Computational notebook: an antibody Fv against the CUB domain of human complement C1s

Target, CUB domain of human complement C1s: CSGDVFTALIGEIASPNYPKPYPENSRCEYQIRLEKGFQVVVTLRREDFDVEAADSAGNCLDSLVFVAGDRQFGPYCGHGFPGPLNIETKSNALDIIFQTDLTGQKKGWKLRYHGD
Starting antibody Fv, VH and VL: VH: QVQLVQSGAEVKKPGASVKVSCKASGYTFTSPAIHWVRQAPGQGLEWMGTILPIVGRTNYAQKFQGRVSMTRDTSTSTVYMELSSLRYEDTAVYYCAREGGFDPNSPTGYGSIRFAYWGQGTLVTVSS VL: QSVLTQPASVSGSPGQSITISCTGTSSDIGRYGYVSWYQQHPGKAPKLMIYEDSKRPSGVSSRFSGSKSGNTASLTISGLQAEDEADYYCFSDASDNNRVFGGGTKLTVL

Co-folded model of the target and the binder:
């Protein structure tokens, strides 16, 4: 689940095994690389996201994070995507990082992206 | 449970460098952004920069560009701040601070709670 | 460089309400920045009191409230108590390179 590079203007990316449970103790990295002049816009529906819930202090144990240059979106976790439906990254390059530590029975996530 | 434990006080001469560590504990997988903030004696707080431990990327305040370097070691959950070419006015307490967890009521979708957890501070004294 | 302006000091008697202001430009506060407030007792690390203009983290007294209007954010402390005597800082994150604290306000409780 690492080293994938997506260059198409429209695409779909999902956690390993989606919609079956994602693996524990993993780090998955995905890269979106579009031509300059486009921004990556991520669309993630609430129902297409189920990641182990945060602890009582609100800290994600498993997390989905987007990084555009030096900007970080997330960490995101929990039942249902807690972020906005569309994330405008203002960058033609996006790194997607999914980290898991503890055992879980959650389906993970599926997102779509497009160049804008 | 979240703890940020910093290295001990240091005394340095002008022109030297200092490297302060900040060991995070209480979360084993997720490493939200870590900031460094300093406070000269009797003065206010000053943001120095941010490191994203998940990828090691940094963003430095313009004032420190060229003199500061922030790094991390994911195997020990530790971030480092190194300030070079020290001057007398760099005498300060240096804090690491971690962003808070995501707030589902936030409209931005990225960490809006910049300094939720703070280290104890590290005094760096620059003197001859 | 952007600078957030706070009064150098404010004072009040126990039981009173006081307000600390934090003023910047539209690029510091009004358009892109969420404002947070930090309390610092002498010799201690700052403590988060208010985030995203008006939200209180768990464990912070409801006597503390925040608001923002135009380019000015305000921290209001009602029912003033002796332990509220501290320095207070606002912070705005207008861009990755322009993250700035206010100059700080010393609150004295008579």
């Amino acid at each position: 689940c690492s080293g994938d590079v997506f260059t198409a203007l429209i695409g779909e990316i999902a956690s390993p095994n989606y919609p079956k449970p994602y693996p524990e103790n993993s780090r998955c990295e995905y890269q979106i690389r579009l031509e300059k002049g486009f921004q990556v816009v991520v669309t993630l529906r609430r129902e297409d996201f189920d990641v182990e819930a945060a602890d009582s202090a609100g800290n994600c144990l498993d997390s989905l994070v987007f990084v555009a240059g030096d900007r970080q979106f997330g960490p995101y976790c929990g039942h249902g995507f807690p972020g906005p439906l569309n994330i405008e990254t203002k960058s033609n390059a996006l790194d997607i990082i999914f980290q898991t530590d503890l055992t879980g029975q959650k389906k993970g996530w599926k997102l779509r992206y497009h160049g804008d | 449970q979240v703890q940020l434990v910093q290295s001990g006080a240091e005394v340095k001469k002008p022109g030297a460098s200092v490297k302060v560590s900040c060991k995070a504990s209480g979360y084993t997988f997720t490493s939200p952004a870590i900031h460094w903030v300093r406070q000269a004696p009797g003065q206010g707080l000053e943001w120095m920069g941010t490191i994203l431990p998940i990828v090691g990327r940094t963003n430095y305040a313009q004032k420190f560009q060229g003199r500061v370097s922030m790094t991390r070691d994911t195997s020990t959950s530790t971030v480092y701040m190194e300030l070079s070419s020290l001057r007398y006015e760099d005498t300060a307490v240096y804090y690491c601070a971690r962003e808070g967890g995501f707030d589902p009521n936030s409209p931005t979708g990225y960490g809006s709670i910049r300094f939720a957890y703070w280290g104890q501070g590290t005094l760096v004294t620059v003197s001859s | 460089q952007s600078v957030l302006t706070q009064p150098a000091s404010v004072s009040g008697s126990p039981g009173q309400s006081i307000t600390i202001s934090c003023t910047g430009t539209s690029s510091d506060i009004g358009r892109y920045g969420y404002v947070s407030w930090y309390q610092q007792h002498p010799g201690k690390a700052p403590k988060l009191m208010i985030y995203e203009d008006s939200k209180r983290p768990s464990g912070v007294s409801s006597r503390f409230s925040g608001s923002k209007s135009g380019n000015t954010a305000s921290l209001t402390i009602s029912g003033l108590q002796a332990e509220d005597e501290a320095d207070y800082y606002c912070f705005s994150d207008a861009s990755d390179n322009n993250r700035v604290f206010g100059g700080g306000t010393k609150l004295t409780v008579l």

Numbering is sequential along each chain shown. Every structure and every binding effect described here was computed; none was measured in a laboratory.

The site on the target combined strands and loops. It offered nonpolar surface from Val65, Val67, Phe73 and Ile97, with Pro75, Pro82 and Pro84 nearby. Among these sat charged residues: the acids Asp70, Glu88, Asp95 and Asp116, and the bases Arg71 and Lys90.

In the starting model, VH did most of the work. In CDR-H2, Ile54 lay against target Val65, Val55 against Ile97, and Leu52 and Asn59 against Asp70. Arg57 formed a salt bridge with Asp95 and a hydrogen bond to the backbone of Gly69. Thr30 in CDR-H1 met Pro75, while Phe102 and Tyr110 in CDR-H3 met Pro82 and Phe73. In VL, Asp96 sat close to target Asp70, an unfavorable pairing of like charges. Each candidate below was built on the working design of the moment and compared with it.

The first candidate carried F102M in CDR-H3 of VH. Phe102 had rested against target Pro82, an aromatic ring on a proline. The edit was predicted to leave the strength of the complex about the same, and the working design stayed as it was. Met102 had no lasting contact with the target in the model. The Pro82 contact was perhaps worth little by itself, since losing it carried no clear predicted cost.

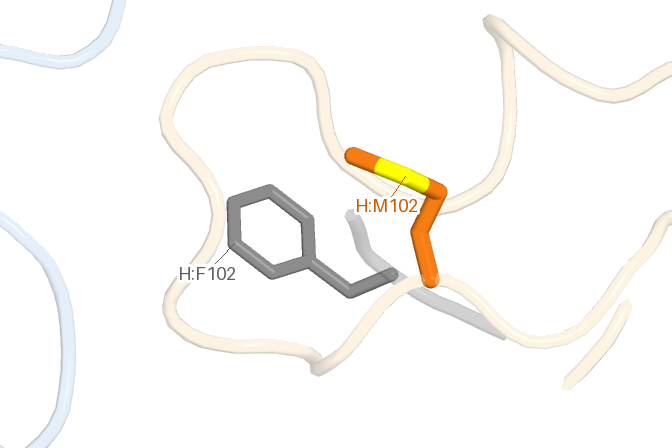
Close-up of F102M in VH, with the old side chain in gray and the new one in orange, the old binder laid onto the new pose; no target residue is close enough to be drawn. The close-ups each come from a single predicted structure, whose polar contacts are dashed; the description keeps to bonds found in a majority of the models.

Two edits in CDR-H2 of VH came together next: I54E and R57S. Ile54 had covered target Val65, and Arg57 had held Asp95 and the backbone of Gly69. The modelled interaction got weaker, and neither edit was kept. The new pose was too uncertain for its contacts to be read. The pair removed a nonpolar side chain and a positive charge from places that seemed to use them, which probably hurt, but this candidate cannot divide the loss between them.

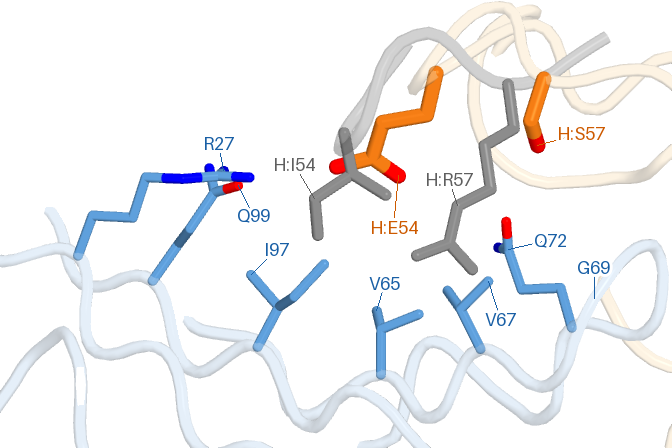
Close-up of I54E and R57S in VH, with target residues Arg27, Val65, Val67, Gly69, Gln72, Ile97 and Gln99.

Y117K changed a CDR-H3 residue of VH that had no steady contact with the target. The computed strength was essentially unchanged, so the working design kept Tyr117. Lys117 found no steady contact either. The binder did settle into a somewhat different pose, in which VL Tyr32 lay on target Gly37 and hydrogen-bonded to its backbone. A position this far from the target would be expected to tolerate a change from aromatic to charged.

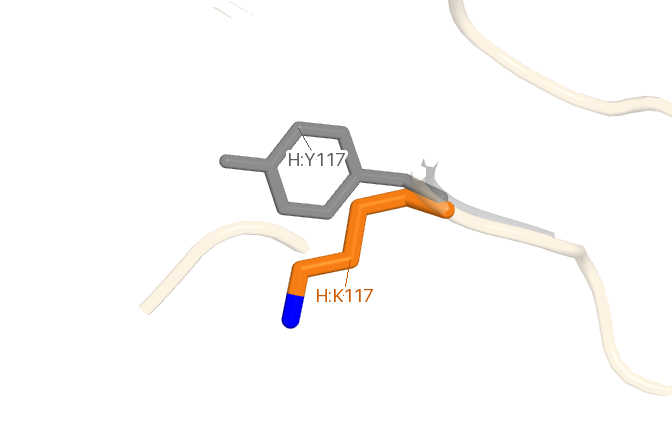
Close-up of Y117K in VH, the old binder laid onto the new pose; no target residue is close enough to be drawn.

In CDR-H1 of VH, A33H replaced a small side chain that had made no steady target contact. This edit was predicted to destabilize the complex, and Ala33 was retained. No reliable contacts could be read for His33. The likeliest reason is size: histidine is much bulkier than alanine and may have disturbed the packing around it.

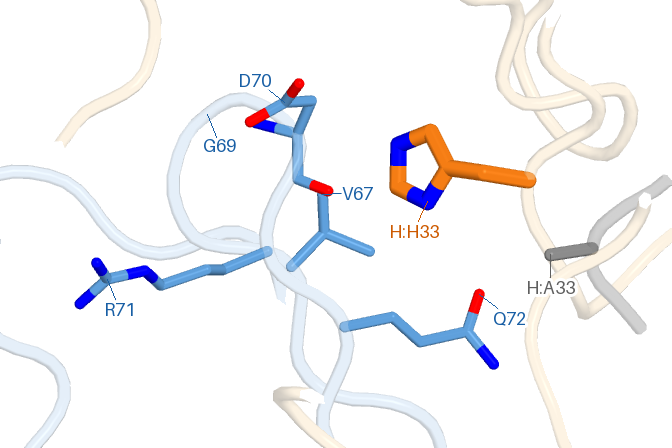
Close-up of A33H in VH, with target residues Val67, Gly69, Asp70, Arg71 and Gln72.

G109L put a larger, nonpolar side chain into CDR-H3 of VH. Gly109 had only brushed past target Phe73, Gly74, Tyr76 and Pro84. No clear change in predicted strength followed, and the edit was set aside. Leu109 grazed Tyr76 alone. The pose moved, and VH Thr30 picked up a hydrogen bond to target Gln99. The added nonpolar surface apparently found too little to cover.

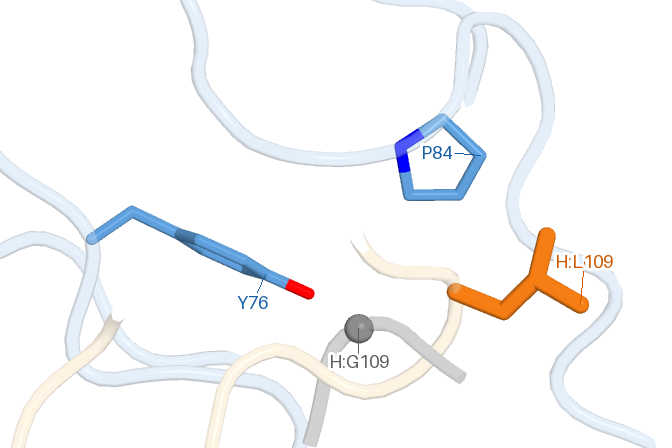
Close-up of G109L in VH, with target residues Tyr76 and Pro84.

The next candidate joined F29T in CDR-H1 with G111L in CDR-H3, both in VH. Phe29 had made no steady contact with the target, and Gly111 had just skimmed Gln72. Together the edits were predicted to stabilize the complex, and both were carried into the working design. Thr29 came only lightly near target Gln99, and Leu111 had no steady contact. Elsewhere, VL Tyr32 now lay on Lys90. These contacts do not say which edit mattered, or why.

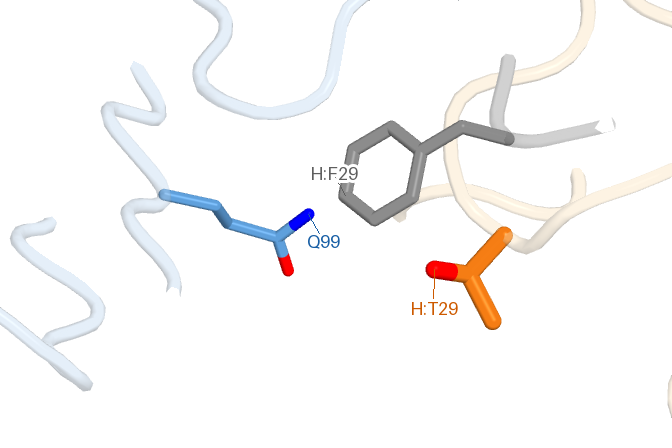
Close-up of F29T in VH, the old binder laid onto the new pose, with target residue Gln99.

S112D then placed a negative charge in CDR-H3 of VH, where Ser112 had lightly touched target Arg71. The modelled interaction was neither clearly stronger nor clearly weaker, and Ser112 stayed. Asp112 did form a salt bridge with Arg71, as opposite charges would suggest. In the shifted pose, however, VH Arg114 gave up its salt bridge with target Asp70, and Pro32 took over from Thr30 at Pro75. One ionic contact may simply have been traded for another.

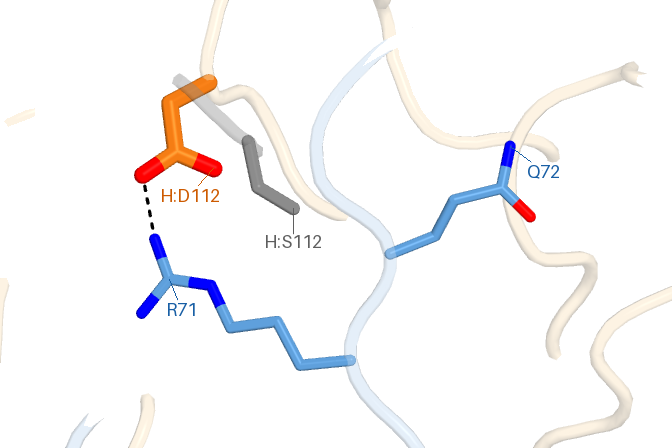
Close-up of S112D in VH, with target residues Arg71 and Gln72.

G100P changed a residue near the start of CDR-H3 in VH, one with no steady contact with the target. With this edit the modelled interaction got stronger, and Pro100 joined the working design. Pro100 did not touch the target either, and Ile54 even lost a contact with Ile97. Proline is more rigid than glycine, so the loop may have been better held in a suitable shape, though no contact shows this.

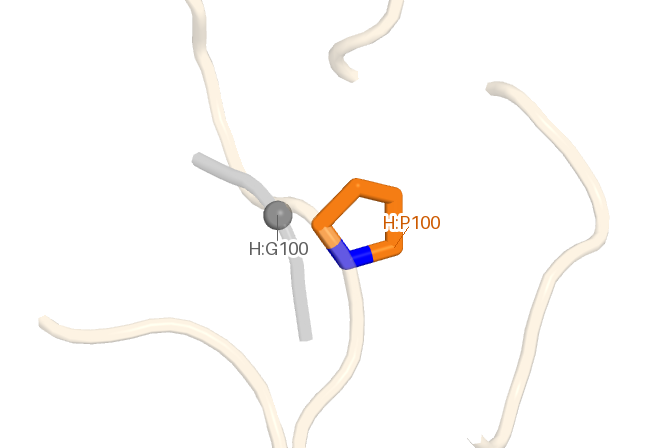
Close-up of G100P in VH; no target residue is close enough to be drawn.

I54P returned to CDR-H2 of VH, again at the residue resting on target Val65. It was predicted to destabilize the complex, and the working design kept Ile54. Pro54 lay against Gln72 instead of Val65. A nonpolar contact had given way to one with a polar side chain, which probably suited this spot less well. The glutamate tried here earlier, alongside another edit, would also have been a poor partner for Val65.

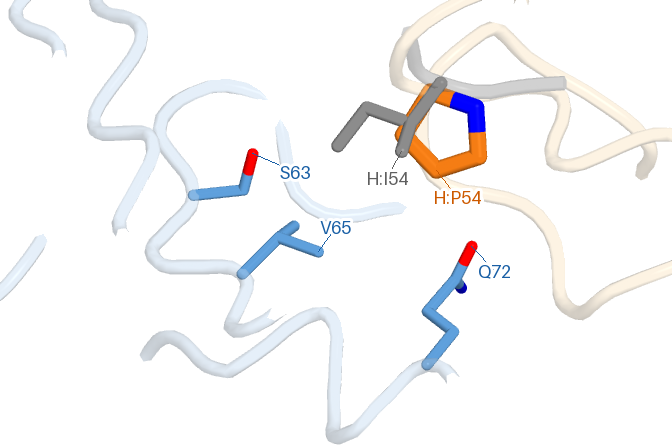
Close-up of I54P in VH, with target residues Ser63, Val65 and Gln72.

On the other chain, Y32W enlarged an aromatic residue in CDR-L1 of VL. Tyr32 had been lying on target Lys90. The prediction put this candidate level with the working design, which was left unaltered. Trp32 had no steady contact with the target, so the larger ring did not keep hold of Lys90. The contacts do not explain why this loss came without a clear penalty.

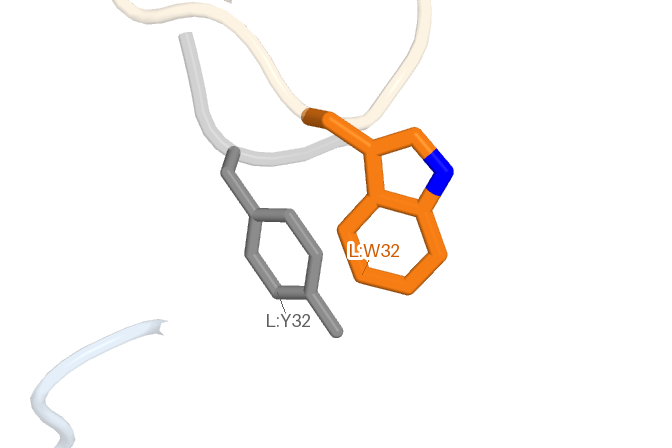
Close-up of Y32W in VL, the old binder laid onto the new pose; no target residue is close enough to be drawn.

G109Q and R114V were then made together in CDR-H3 of VH. Gly109 had no steady contact at this stage. Arg114 was bound to target Asp70 by a salt bridge and a hydrogen bond to its backbone, although it also sat near the like charge of Arg71. Predicted strength stayed about level, and neither edit was adopted. Gln109 gained contacts with Phe73 and Pro84, while Val114 had none. Ile54 regained Ile97, but Thr50 left Asp70 and Leu52 left Val67. Gains and losses may have offset each other.

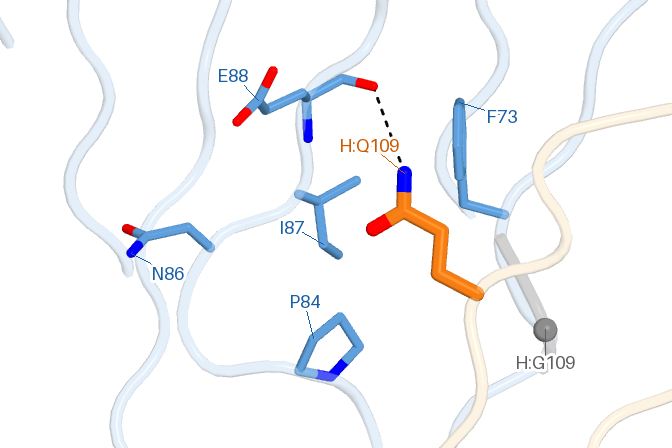
Close-up of G109Q in VH, with target residues Phe73, Pro84, Asn86, Ile87 and Glu88.

Another pair spanned both chains: T30I in CDR-H1 of VH and R31A in CDR-L1 of VL. Thr30 had sat against target Pro75, while Arg31 had made no steady contact. The pair left the modelled interaction much as it had been, and the working design did not change. Neither new side chain held a steady contact. VH Ser31 moved onto Pro75 and VL Asp96 onto Gly69, which may have made up for what Thr30 had provided.

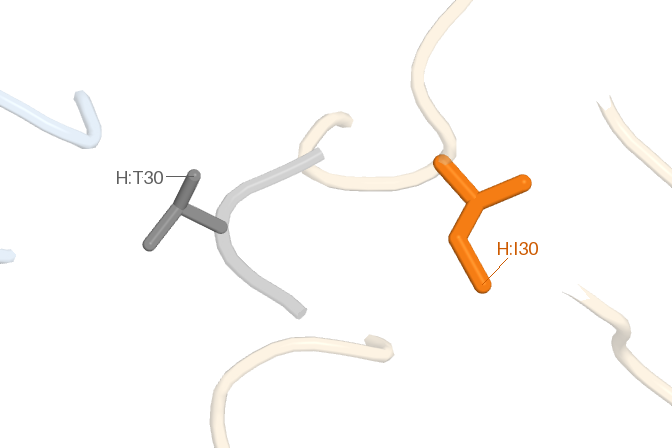
Close-up of T30I in VH, the old binder laid onto the new pose; no target residue is close enough to be drawn.

T30I was also tried alone, with VL Arg31 left in place. The contact at stake was again the one between VH Thr30 and target Pro75. Once more there was no clear predicted effect, and Thr30 remained. Ile30 made no steady contact. The Thr30 contact was probably a minor one, since its loss went without a clear penalty both alone and in the pair.

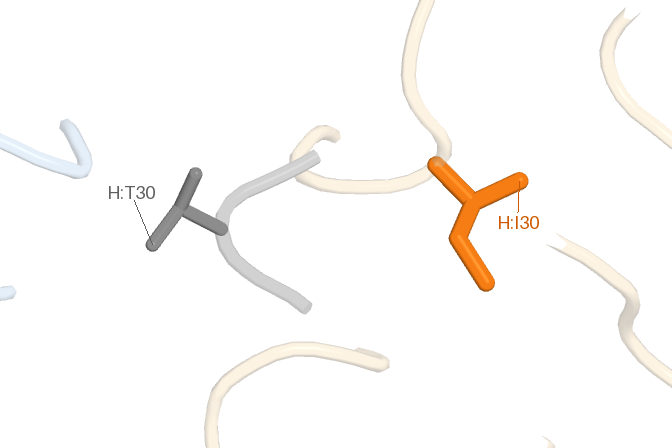
Close-up of T30I in VH, without the VL edit, the old binder laid onto the new pose; no target residue is close enough to be drawn.

S112Y revisited CDR-H3 of VH, where Ser112 now had no steady contact with the target. The edit was predicted to stabilize the complex, and Tyr112 entered the working design. Its side chain lay against Phe73 and Lys90 and hydrogen-bonded to the backbone of Glu88. Tyrosine is both aromatic and able to hydrogen-bond, which probably suits this mixed patch better than a small serine.

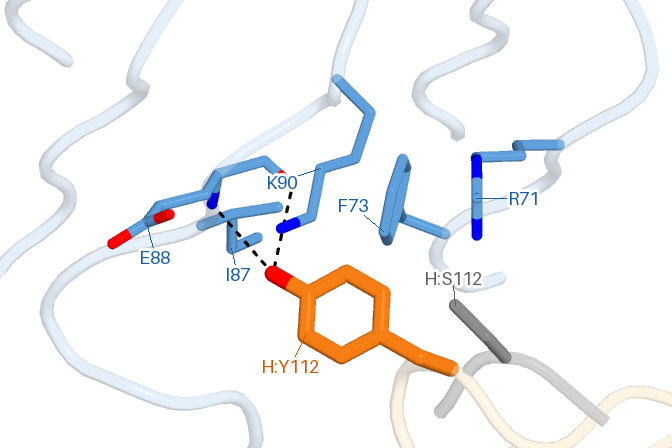
Close-up of S112Y in VH, with target residues Arg71, Phe73, Ile87, Glu88 and Lys90.

R114D reversed the charge at the CDR-H3 position of VH that held target Asp70. The modelled interaction got weaker, and Arg114 was kept. Asp114 had no steady contact. The pose shifted, Tyr110 gained Phe73, Tyr112 lost it, and Val55 lost Val67. A negative side chain facing Asp70 would be expected to be repelled, which may be why this edit fared worse than the neutral valine tried with G109Q.

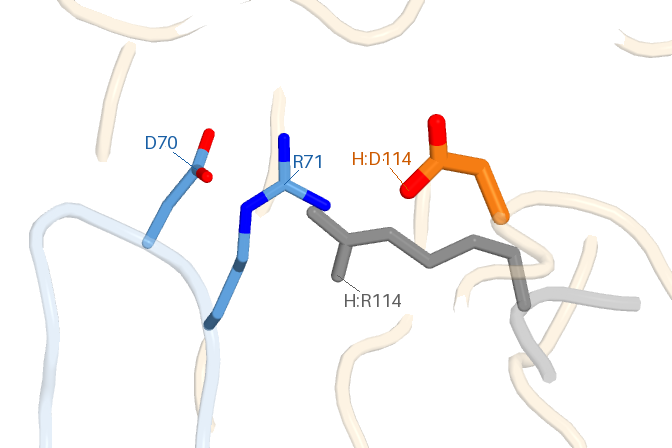
Close-up of R114D in VH, with target residues Asp70 and Arg71.

The overall best was therefore the working design with F29T, G111L, G100P and S112Y, all in VH. It was predicted to bind far more strongly than the start, with moderate confidence in its modelled interface.

Final design, VH and VL: VH: QVQLVQSGAEVKKPGASVKVSCKASGYTTTSPAIHWVRQAPGQGLEWMGTILPIVGRTNYAQKFQGRVSMTRDTSTSTVYMELSSLRYEDTAVYYCAREPGFDPNSPTGYLYIRFAYWGQGTLVTVSS VL: QSVLTQPASVSGSPGQSITISCTGTSSDIGRYGYVSWYQQHPGKAPKLMIYEDSKRPSGVSSRFSGSKSGNTASLTISGLQAEDEADYYCFSDASDNNRVFGGGTKLTVL

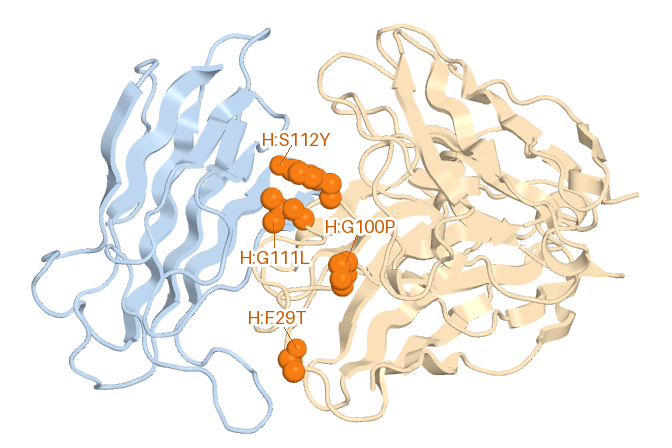
The whole final complex, target in pale blue and binder in pale orange, with the side chains that differ from the start as orange spheres.

What this target wants from a binder, as far as the predictions go, is nonpolar side chains in CDR-H2, well-placed positive charge, and an aromatic residue in CDR-H3. In the final model, VH Ile54 covered Val65 and Pro75, and Val55 covered Val67 and Ile97. Position 54 favored isoleucine over proline; glutamate also fared worse, but only alongside R57S. Arg57 reached Asp95 and the backbone of Gly69, so keeping it looks sensible, though it was never tested alone.

At VH 112, the predictions favored tyrosine, which met Phe73, Lys90 and the backbone of Glu88. Aspartate there brought no clear gain despite its salt bridge with Arg71. At VH 114, arginine paired with Asp70, and aspartate should be avoided. Valine was tolerated alongside G109Q, so the arginine may not be essential. In VL, Arg31 and Arg99 paired with Asp116 and Asp70, and Asp93 with Arg71, but R31A with T30I made no clear difference.

Some useful positions lay away from the target. Pro100 was favored without touching it, and Ala33 should not become histidine. Thr29 and Leu111 were favored only as a pair, although Leu111 did rest on Phe73 in the final model. VH Thr30 and Phe102 and VL Tyr32 tolerated the replacements tried, so their contacts appear less critical.